# Designing a nanobody against a bacterial DUF2267 domain-containing protein

The target is a DUF2267 domain-containing protein from bacteria, and the binder is a nanobody.

Target sequence, numbered sequentially: MKYDQFIKEVQMKIGFGSKDAALIATKATLETLGERLFNGEEKDVAAQLPRELGQYLNKVADRRTFGLDEFVQRVAFREGTDPNVARSHAKGVIGVLHKAVSDGEWDDILSQLPPDMKQFFA

Starting nanobody, numbered sequentially along the chain rather than by an antibody scheme: EVQLVESGGGVVQPGGSLRLSCVASRIIVSSNFMAWYRQTPGNQRDWLATITPRGITFYADSVKGRFTVSRDNAKNTVYLQMNSLRPEDTALYYCRDESYNYWGQGTLVTVSS

Computed backbone of the complex, before any changes:
């Protein structure tokens, strides 16, 4: 999936009028996901994305295990939104990510996630 | 219930200016993605401008440099400053909360040729 298609799909899924606002939501979720993935999985996912978006997965140096509540709080902090809005945006971006990566890569992502996040990603 | 009430529409000459206001109730405009759209008869609503929770602004190419979106958090109000107005800017102008998908009722702007 190419950059413009990815952002357009996020824009449509979240319901934003602005592609640039859709990029803000995409960046917030991908950077947060990059903080959660380990053992080079963030690089494997990034390799299946446009370089402009894959860089957000690789941006962070300090990676940690956390569950869904912490994931949503980190997205909210990056966007400047409340957690309910951030949760909705994250679900939209993750849905587009699912379409953009192979089934094998998607299974690898899910294998690293705790049950609450696996359910949210489904 | 959530309400978005637009005001400030009217009739202006080409080259003129107007400032639209959108007063919100039961949402906090500074916590949401707030946007302005416009609609001419028989057409879809066209996106014009967005202000993000962090105050970053984006514009459609058709209005960039002429329109400015802003907000006053103390008044829970979003503004659209429209300068250098043209006859093709004649439309019904809507405020939208894009985070929760609420629409105002619209305010009419007419730019006389």
């Amino acid at each position: 999936m190419k950059y413009d298609q990815f952002i357009k799909e996020v824009q449509m899924k979240i319901g934003f009028g602005s592609k640039d606002a859709a990029l803000i939501a995409t960046k917030a979720t991908l950077e947060t996901l990059g903080e959660r993935l380990f053992n080079g999985e963030e690089k494997d996912v990034a390799a299946q994305l446009p370089r402009e978006l894959g860089q957000y997965l690789n941006k962070v140096a300090d990676r940690r295990t956390f569950g869904l509540d912490e994931f949503v709080q980190r997205v909210a902090f990056r966007e400047g939104t409340d957690p309910n809005v951030a949760r909705s945006h994250a679900k939209g971006v993750i849905g587009v990510l699912h379409k953009a990566v192979s089934d094998g890569e998607w299974d690898d992502i899910l294998s690293q996630l705790p049950p609450d996040m696996k359910q949210f990603f489904a | 219930e959530v309400q978005l009430v637009e005001s400030g529409g009217g009739v202006v000459q080409p080259g003129g200016s107007l400032r639209l206001s959108c007063v919100a109730s039961r949402i906090i405009v500074s916590s949401n993605f707030m946007a302005w759209y416009r609609q001419t008869p028989g057409n879809q609503r066209d996106w014009l401008a967005t202000i993000t929770p962090r105050g970053i602004t984006f514009y459609a190419d058709s209005v960039k440099g002429r329109f400015t979106v802003s907000r006053d958090n103390a008044k829970n109000t979003v503004y659209l400053q429209m300068n250098s107005l043209r006859p093709e800017d004649t439309a019904l102008y809507y405020c939208r909360d894009e985070s929760y998908n609420y629409w105002g009722q619209g305010t009419l702007v007419t730019v006389s040729s």

No binding experiment supports anything below: the structures and the outcomes alike were computed, not measured.

## 1. Ser31Phe

The first variant changed one CDR1 residue of the binder, Ser31Phe. Predicted affinity rose plainly, and the edit was carried forward.

Ser31 had sat at the rim of the interface, only grazing Thr81 and Asp82 in a loop of the target. Phe31 was no better engaged, lying loosely beside Gly80 and Thr81. Elsewhere, the binder's Pro53 lost its contact with Thr81. These contacts do not explain the gain.

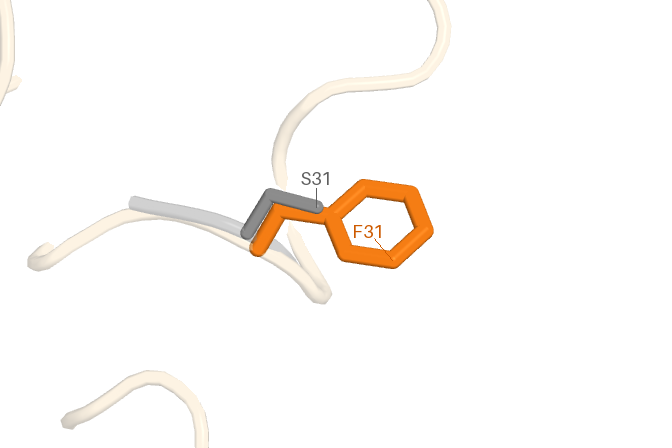
Close-up of Ser31Phe, with the old side chain in gray and the new one in orange; no target residue, which would be blue, is close enough to be drawn. Throughout, dashed lines are the polar contacts of just the one model drawn; the discussion ignores those that don't recur across predictions.

## 2. Tyr100Gly

This variant carried Tyr100Gly, in CDR3. Predicted affinity fell by a large margin, so the current lead stayed as it was.

In the lead, Tyr100 did two jobs: it hydrogen-bonded to the target's Asp82 and lay against Val85 on a helix. With glycine there, the model could no longer place the binder on the target with any confidence. Glycine has no side chain to do either job, which probably accounts for much of the loss.

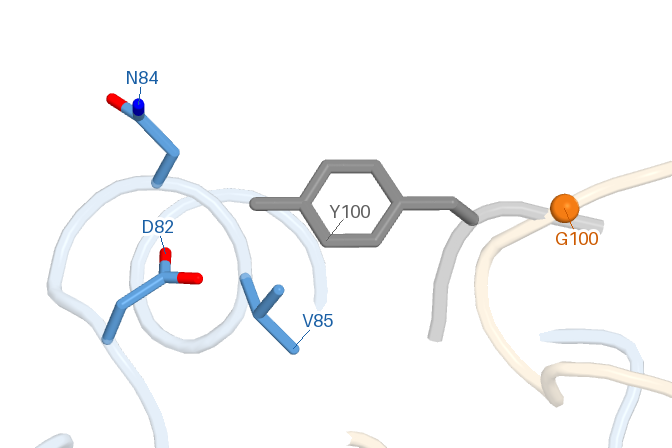
Close-up of Tyr100Gly, the variant laid onto the earlier design's pose, with target residues Asp82, Asn84 and Val85.

## 3. Phe33Leu

Here the edit was Phe33Leu, in CDR1. The result was a large drop in predicted affinity, and the edit was dropped.

Phe33 touched four target residues: Phe16 and Thr81 in loops, Ala21 and His89 on helices. The leucine variant gave no trustworthy placement. Leucine is also greasy, so the likelier problem is the loss of the flat aromatic ring, which had covered a broad patch of the target.

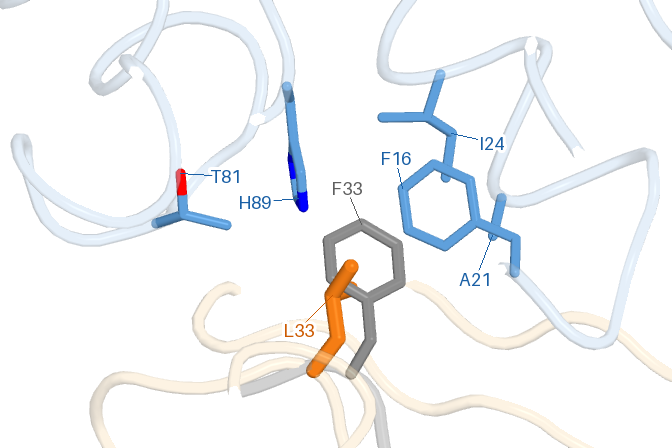
Close-up of Phe33Leu, with target residues Phe16, Ala21, Ile24, Thr81 and His89.

## 4. Phe33Leu/Arg54Ala/Phe58Asp

Three edits came together: Phe33Leu in CDR1, and Arg54Ala and Phe58Asp in CDR2. Predicted affinity fell far below the current lead, which was kept.

Besides Phe33's contacts, the trio put two others at risk. The side chain of Arg54 hydrogen-bonded to the backbone of the target's Phe77, and Phe58 rested on Asp20 and Ile24. No dependable pose emerged. Phe33Leu had already failed alone, so the other two cannot be judged here, though an aspartate facing the target's Asp20 would be expected to meet like charge.

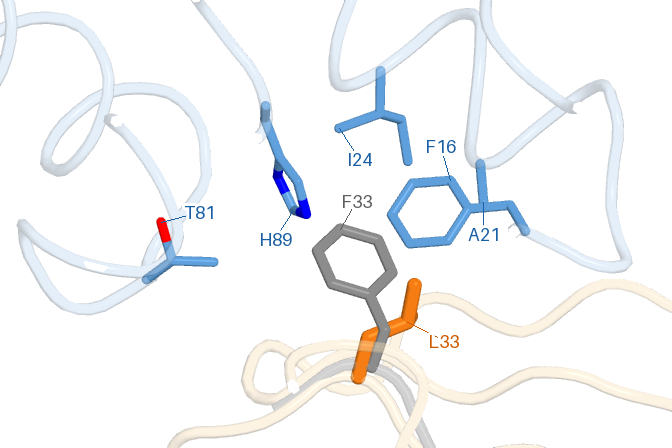
Close-up of Phe33Leu, the variant laid onto the earlier design's pose, with target residues Phe16, Ala21, Ile24, Thr81 and His89.

## 5. Phe58Val

The single edit Phe58Val, in CDR2, was tested next. Predicted affinity dropped heavily, and Phe58 stayed.

Phe58 covered Asp20 and Ile24 on one of the target's helices. Valine is nonpolar too, yet the model found no reliable way to dock the variant. The smaller side chain probably leaves part of that surface uncovered.

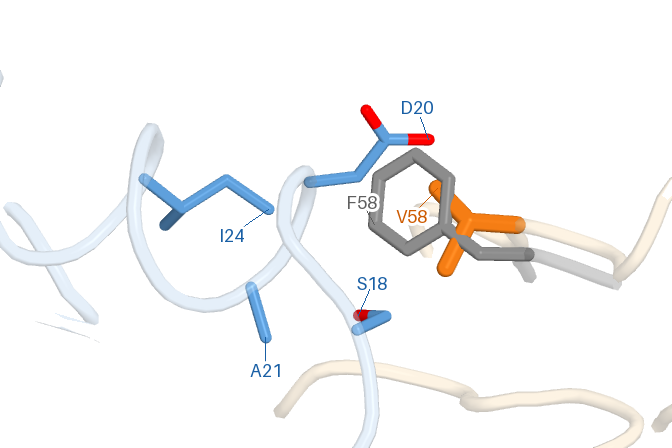
Close-up of Phe58Val, with target residues Ser18, Asp20, Ala21 and Ile24.

## 6. Phe31Thr/Thr52Val/Arg54Lys

This variant combined Phe31Thr in CDR1 with Thr52Val and Arg54Lys in CDR2. Predicted affinity rose plainly, and all three edits went into the new lead.

Thr31 remained a marginal neighbor of Gly80, Thr81 and Asp82. Thr52 had only brushed the target's Ile24, whereas Val52 rested firmly against it. Lys54 kept a side-chain hydrogen bond to the target's backbone, but at Arg78 instead of Phe77. The nonpolar match between Val52 and Ile24 may have helped, but the edits arrived together and none can be credited alone.

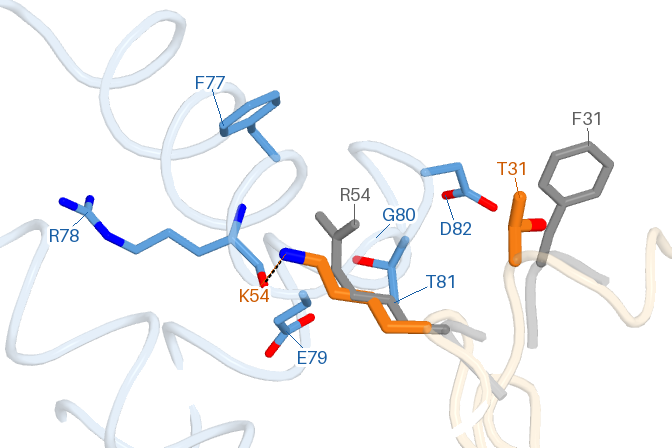
Close-up of Arg54Lys and Phe31Thr, with target residues Phe77, Arg78, Glu79, Gly80, Thr81 and Asp82.

## 7. Lys54Glu/Phe58Asn/Arg96Tyr

Two CDR2 edits, Lys54Glu and Phe58Asn, were joined by Arg96Tyr in CDR3. Predicted affinity fell by a wide margin, leaving the lead unchanged.

In the lead, Lys54 and Arg96 each used their side chain to hydrogen-bond to the target's backbone, at Arg78 and Gly15 respectively, while Phe58 covered Asp20 and Ile24. The variant had no credible pose. Asparagine is smaller and more polar than phenylalanine, a poor substitute beside Ile24, but the blame cannot be divided among the three.

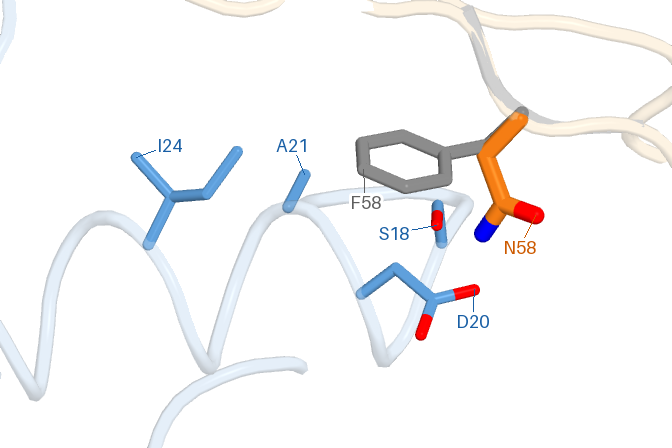
Close-up of Phe58Asn, the variant laid onto the earlier design's pose, with target residues Ser18, Asp20, Ala21 and Ile24.

## 8. Thr31Ile/Phe58Tyr/Tyr100Phe

One edit fell in each CDR: Thr31Ile, Phe58Tyr and Tyr100Phe. Together they brought a large fall in predicted affinity, and none was kept.

Thr31 had little contact to lose. Phe58 and Tyr100 had more, the first against Asp20 and Ile24, the second against Val85 and hydrogen-bonded to Asp82. The model could not settle the variant on the target. Phenylalanine has no hydroxyl, so it cannot make Tyr100's hydrogen bond to Asp82. That may have contributed, though the trio does not isolate it.

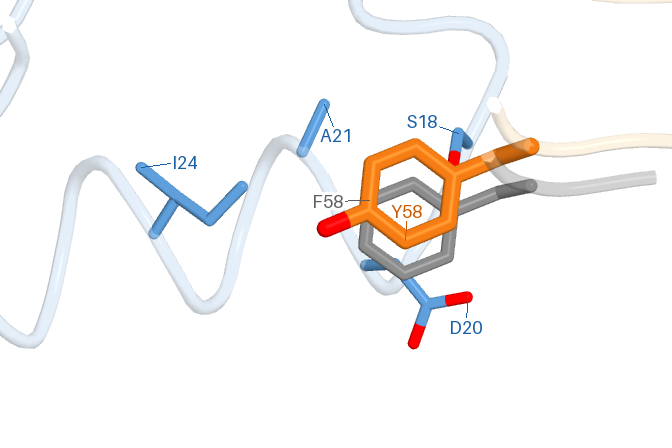
Close-up of Phe58Tyr, with target residues Ser18, Asp20, Ala21 and Ile24.

## 9. Ser30Gln/Glu98Asp/Tyr100Glu

This trio was Ser30Gln in CDR1 with Glu98Asp and Tyr100Glu in CDR3. Predicted affinity sank far below the lead's, so the lead stood.

Ser30 sat at the edge, near Gly80. Glu98 lay against the target's Phe16 and its side chain hydrogen-bonded to the backbone of Gly17, while Tyr100 served Asp82 and Val85. No convincing pose was found. Tyr100Glu would set a negative charge near the negative Asp82, a likely source of repulsion, but the other edits may also have hurt.

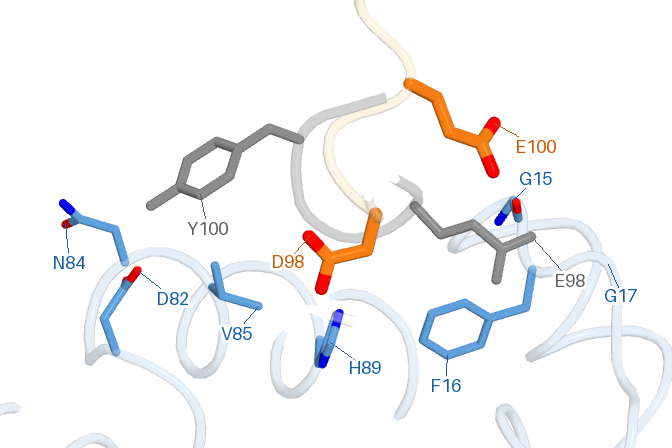
Close-up of Glu98Asp and Tyr100Glu, the variant laid onto the earlier design's pose, with target residues Gly15, Phe16, Gly17, Asp82, Asn84, Val85 and His89.

## 10. Phe33Tyr/Pro53Lys/Arg96Thr

The edits were Phe33Tyr in CDR1, Pro53Lys in CDR2 and Arg96Thr in CDR3. Predicted affinity fell steeply, and the lead was retained.

Phe33 in this lead touched Ile24 as well as Phe16, Ala21, Thr81 and His89. Pro53 lay against Gly80, and Arg96 hydrogen-bonded to the backbone of Gly15. The variant could not be docked with confidence. Threonine is much shorter than arginine and uncharged, so it may not reach Gly15, but this combination cannot show which edit mattered most.

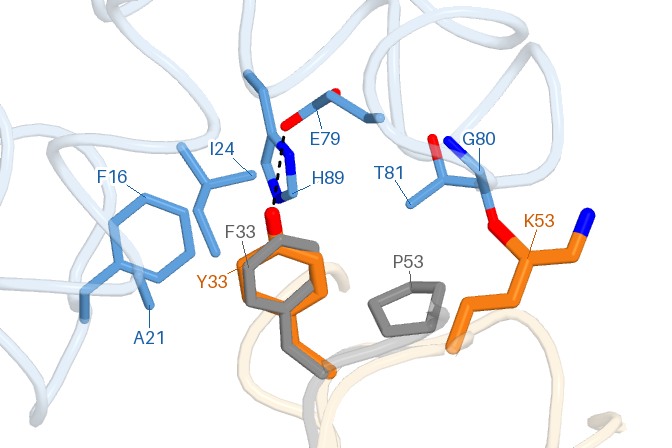
Close-up of Phe33Tyr and Pro53Lys, with target residues Phe16, Ala21, Ile24, Glu79, Gly80, Thr81 and His89.

## 11. Phe33Leu

Phe33Leu was tried again by itself, now in the newer lead. Again predicted affinity fell a long way, and Phe33 remained.

The position now touched Ile24 in addition to its earlier neighbors, yet leucine still left the model without a sound placement. The edits made since the first attempt did not rescue it. That strengthens the inference that an aromatic ring matters here, and that a greasy side chain alone is not enough.

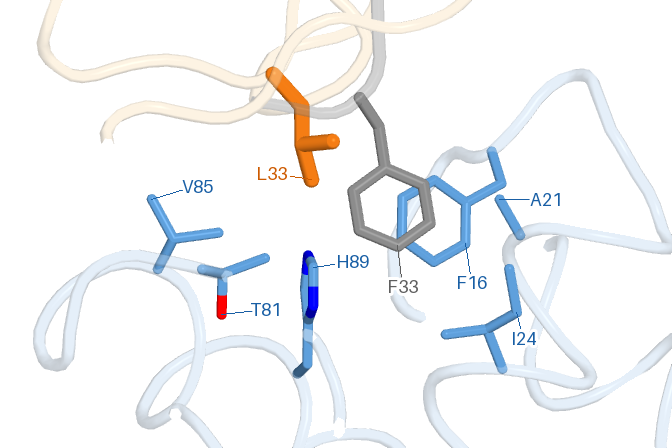
Close-up of Phe33Leu, with target residues Phe16, Ala21, Ile24, Thr81, Val85 and His89.

## 12. Pro53Glu/Arg96Thr/Glu98Ile

Pro53Glu in CDR2 was combined with Arg96Thr and Glu98Ile in CDR3. The outcome was a large loss of predicted affinity, and the lead carried on unchanged.

Pro53's contact with Gly80 was at stake, along with two side-chain hydrogen bonds to the target's backbone, from Arg96 to Gly15 and from Glu98 to Gly17. The variant had no pose worth trusting. Isoleucine has no polar group to make the bond to Gly17, a plausible part of the loss, though not a proven one with three edits at once.

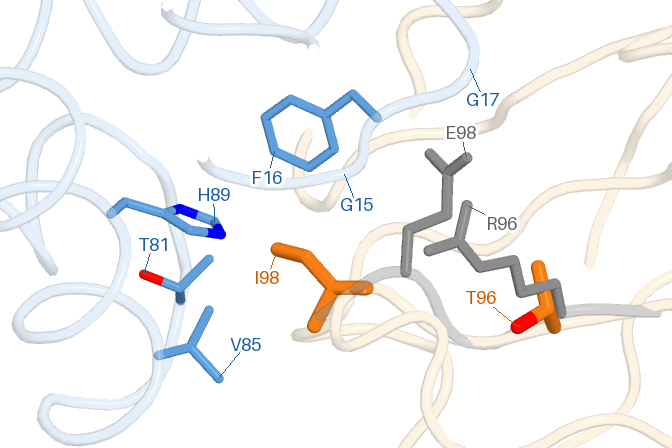
Close-up of Glu98Ile and Arg96Thr, the variant laid onto the earlier design's pose, with target residues Gly15, Phe16, Gly17, Thr81, Val85 and His89.

## 13. Phe58Trp

A single CDR2 edit, Phe58Trp, made up this variant. Predicted affinity fell sharply, and phenylalanine was kept.

Tryptophan is aromatic and nonpolar like the residue it replaced, but bulkier. Where Phe58 had settled on Asp20 and Ile24, the model found no firm placement for the variant. The space here may be too tight for the larger ring system.

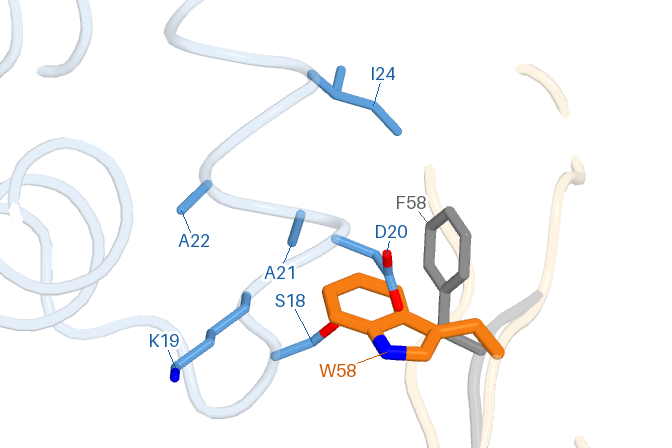
Close-up of Phe58Trp, the variant laid onto the earlier design's pose, with target residues Ser18, Lys19, Asp20, Ala21, Ala22 and Ile24.

## 14. Phe33Tyr/Thr50Ala/Tyr100Phe

Phe33Tyr in CDR1, Thr50Ala in CDR2 and Tyr100Phe in CDR3 were introduced together. Predicted affinity came out far lower, so all three were discarded.

Thr50 had only a faint contact with the target's Ser18. The heavier losses were likely at Phe33, with its five target neighbors, and at Tyr100, whose hydrogen bond to Asp82 phenylalanine cannot make. The model produced no secure pose, and the separate effects remain unknown.

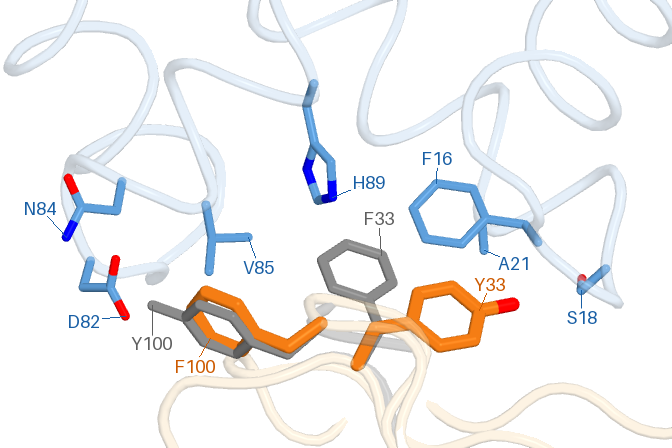
Close-up of Phe33Tyr and Tyr100Phe, the variant laid onto the earlier design's pose, with target residues Phe16, Ser18, Ala21, Asp82, Asn84, Val85 and His89.

## 15. Phe33Trp/Val52Asn/Glu98Asp

This variant held Phe33Trp in CDR1, Val52Asn in CDR2 and Glu98Asp in CDR3. Predicted affinity fell heavily, and the lead kept its place.

Val52 had rested on Ile24, which Phe33 also touched; Glu98 met Phe16 and the backbone of Gly17. Nothing reliable replaced that arrangement. Asparagine brings polarity to a spot beside nonpolar Ile24, which may have been unfavorable, but its share cannot be separated from the others.

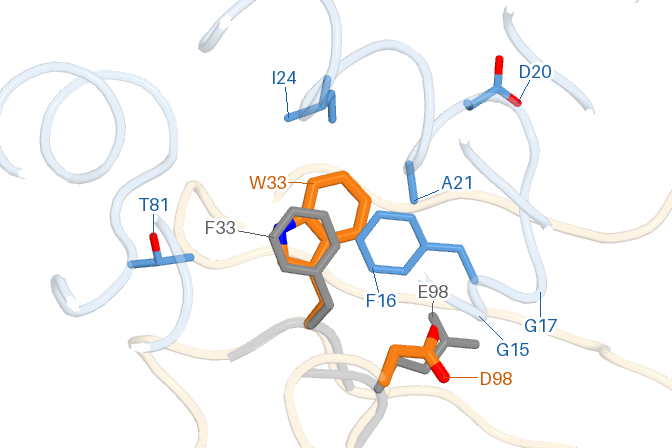
Close-up of Phe33Trp and Glu98Asp, the variant laid onto the earlier design's pose, with target residues Gly15, Phe16, Gly17, Asp20, Ala21, Ile24 and Thr81.

## 16. Phe58Tyr

Phe58Tyr, seen earlier within a trio, was now tested alone. Predicted affinity still fell by a large margin, and the edit was rejected.

The two side chains differ only by a hydroxyl group. Even so, the contacts with Asp20 and Ile24 gave way to a model with no clear placement. The added polar group may sit badly against this part of the target.

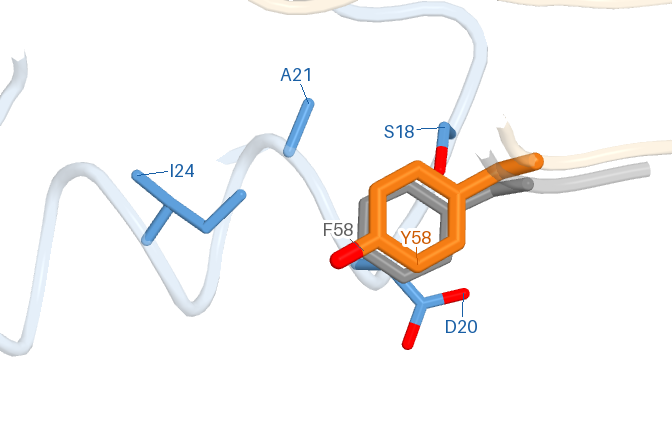
Close-up of Phe58Tyr, with target residues Ser18, Asp20, Ala21 and Ile24.

## 17. Thr31Ile/Phe33Val/Pro53Ile

Thr31Ile and Phe33Val in CDR1 were paired with Pro53Ile in CDR2. Predicted affinity dropped far below the lead's, and the lead was left alone.

Thr31 was peripheral and Pro53 touched only Gly80, while Phe33 reached five target residues. The variant lacked a believable pose. Valine is smaller than phenylalanine and has no ring, so Phe33Val is a reasonable suspect, though not an isolated one.

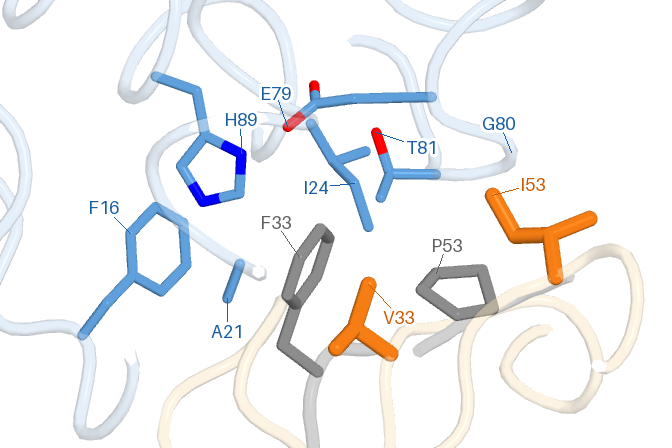
Close-up of Phe33Val and Pro53Ile, with target residues Phe16, Ala21, Ile24, Glu79, Gly80, Thr81 and His89.

## 18. Glu98Phe

One CDR3 edit, Glu98Phe, was tested alone. Predicted affinity fell plainly, though less than in the other losing variants, and Glu98 stayed.

This time the model moved the binder to a different pose. Glu98 had touched Phe16 and hydrogen-bonded to the backbone of Gly17; Phe98 instead lay against the target's Asp69, Glu70 and Gln73. Phenylalanine cannot make the old side-chain hydrogen bond, and its new neighbors are charged or polar, a weak match for a greasy ring.

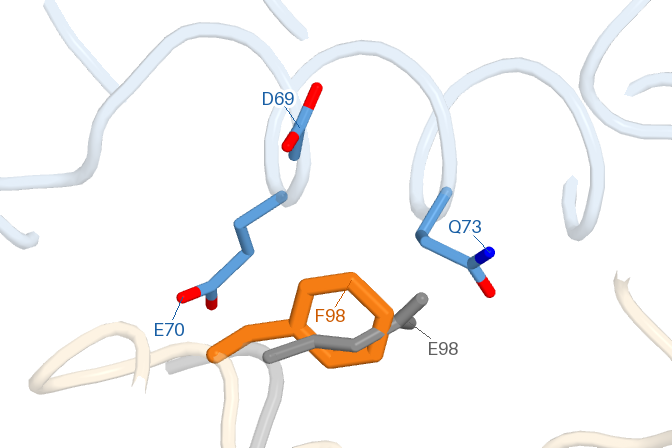
Close-up of Glu98Phe, the old binder laid onto the new pose, with target residues Asp69, Glu70 and Gln73.

## 19. Phe33Trp/Val52Ser/Glu98Asp

The last variant joined Phe33Trp in CDR1, Val52Ser in CDR2 and Glu98Asp in CDR3. Predicted affinity fell by a large margin, and the lead was not replaced.

It differed from variant 15 only at position 52, with serine in place of asparagine. Both are polar where Val52 had met Ile24, and both variants lost their confident placement. Glu98Asp keeps the negative charge but shortens the side chain, which may weaken its hold on Gly17. Which edit did the most damage is unresolved.

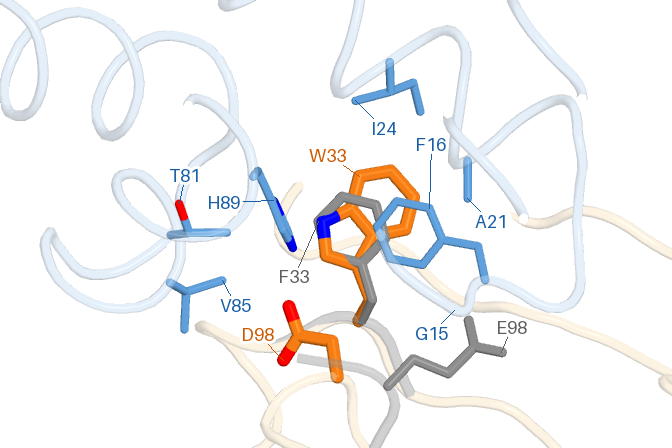
Close-up of Phe33Trp and Glu98Asp, the variant laid onto the earlier design's pose, with target residues Gly15, Phe16, Ala21, Ile24, Thr81, Val85 and His89.

## The best design

The best design was the lead from variant 6. It differs from the start by Ser31Thr, Thr52Val and Arg54Lys, and its predicted affinity is far higher. The modelled interface itself is only moderately confident.

Final nanobody sequence: EVQLVESGGGVVQPGGSLRLSCVASRIIVSTNFMAWYRQTPGNQRDWLATIVPKGITFYADSVKGRFTVSRDNAKNTVYLQMNSLRPEDTALYYCRDESYNYWGQGTLVTVSS

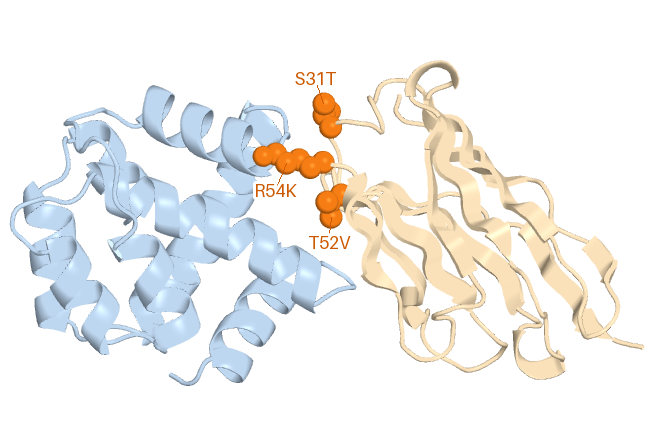
The whole final complex, with the target in pale blue, the binder in pale orange and the side chains that differ from the start as orange spheres.

## What this target wants from a binder

The predictions favor an aromatic anchor at each of two binder positions. Position 58, against Asp20 and Ile24, has the clearest evidence: valine, tyrosine and tryptophan each failed alone, so phenylalanine's size and nonpolar character both seem to matter. At position 33, which meets Phe16, Ala21, Ile24, Thr81 and His89, leucine failed alone in two leads. Tyrosine, tryptophan and valine lost only in company, so they are discouraged rather than excluded.

CDR3 appears to need polar side chains that also make contact. Tyr100 pairs with Asp82 and Val85, and removing its side chain was costly. Glu98 holds Phe16 and the Gly17 backbone, and phenylalanine there shifted the whole pose. Arg96, bonded to the backbone of Gly15, is best left alone, although its replacements were never tested singly.

In CDR2, the predictions favor a nonpolar valine at 52 beside Ile24 and a long, positively charged side chain at 54 that can reach the target's backbone around Phe77 and Arg78. Both lessons rest on combined edits. Pro53, against Gly80, was likewise changed only in losing groups. Position 31 looks more forgiving: serine, phenylalanine and threonine all appeared in confidently placed designs.

The things to avoid are shrinking or enlarging Phe58, trading Phe33 for a side chain without a ring, stripping Tyr100, and replacing Glu98 with a greasy residue.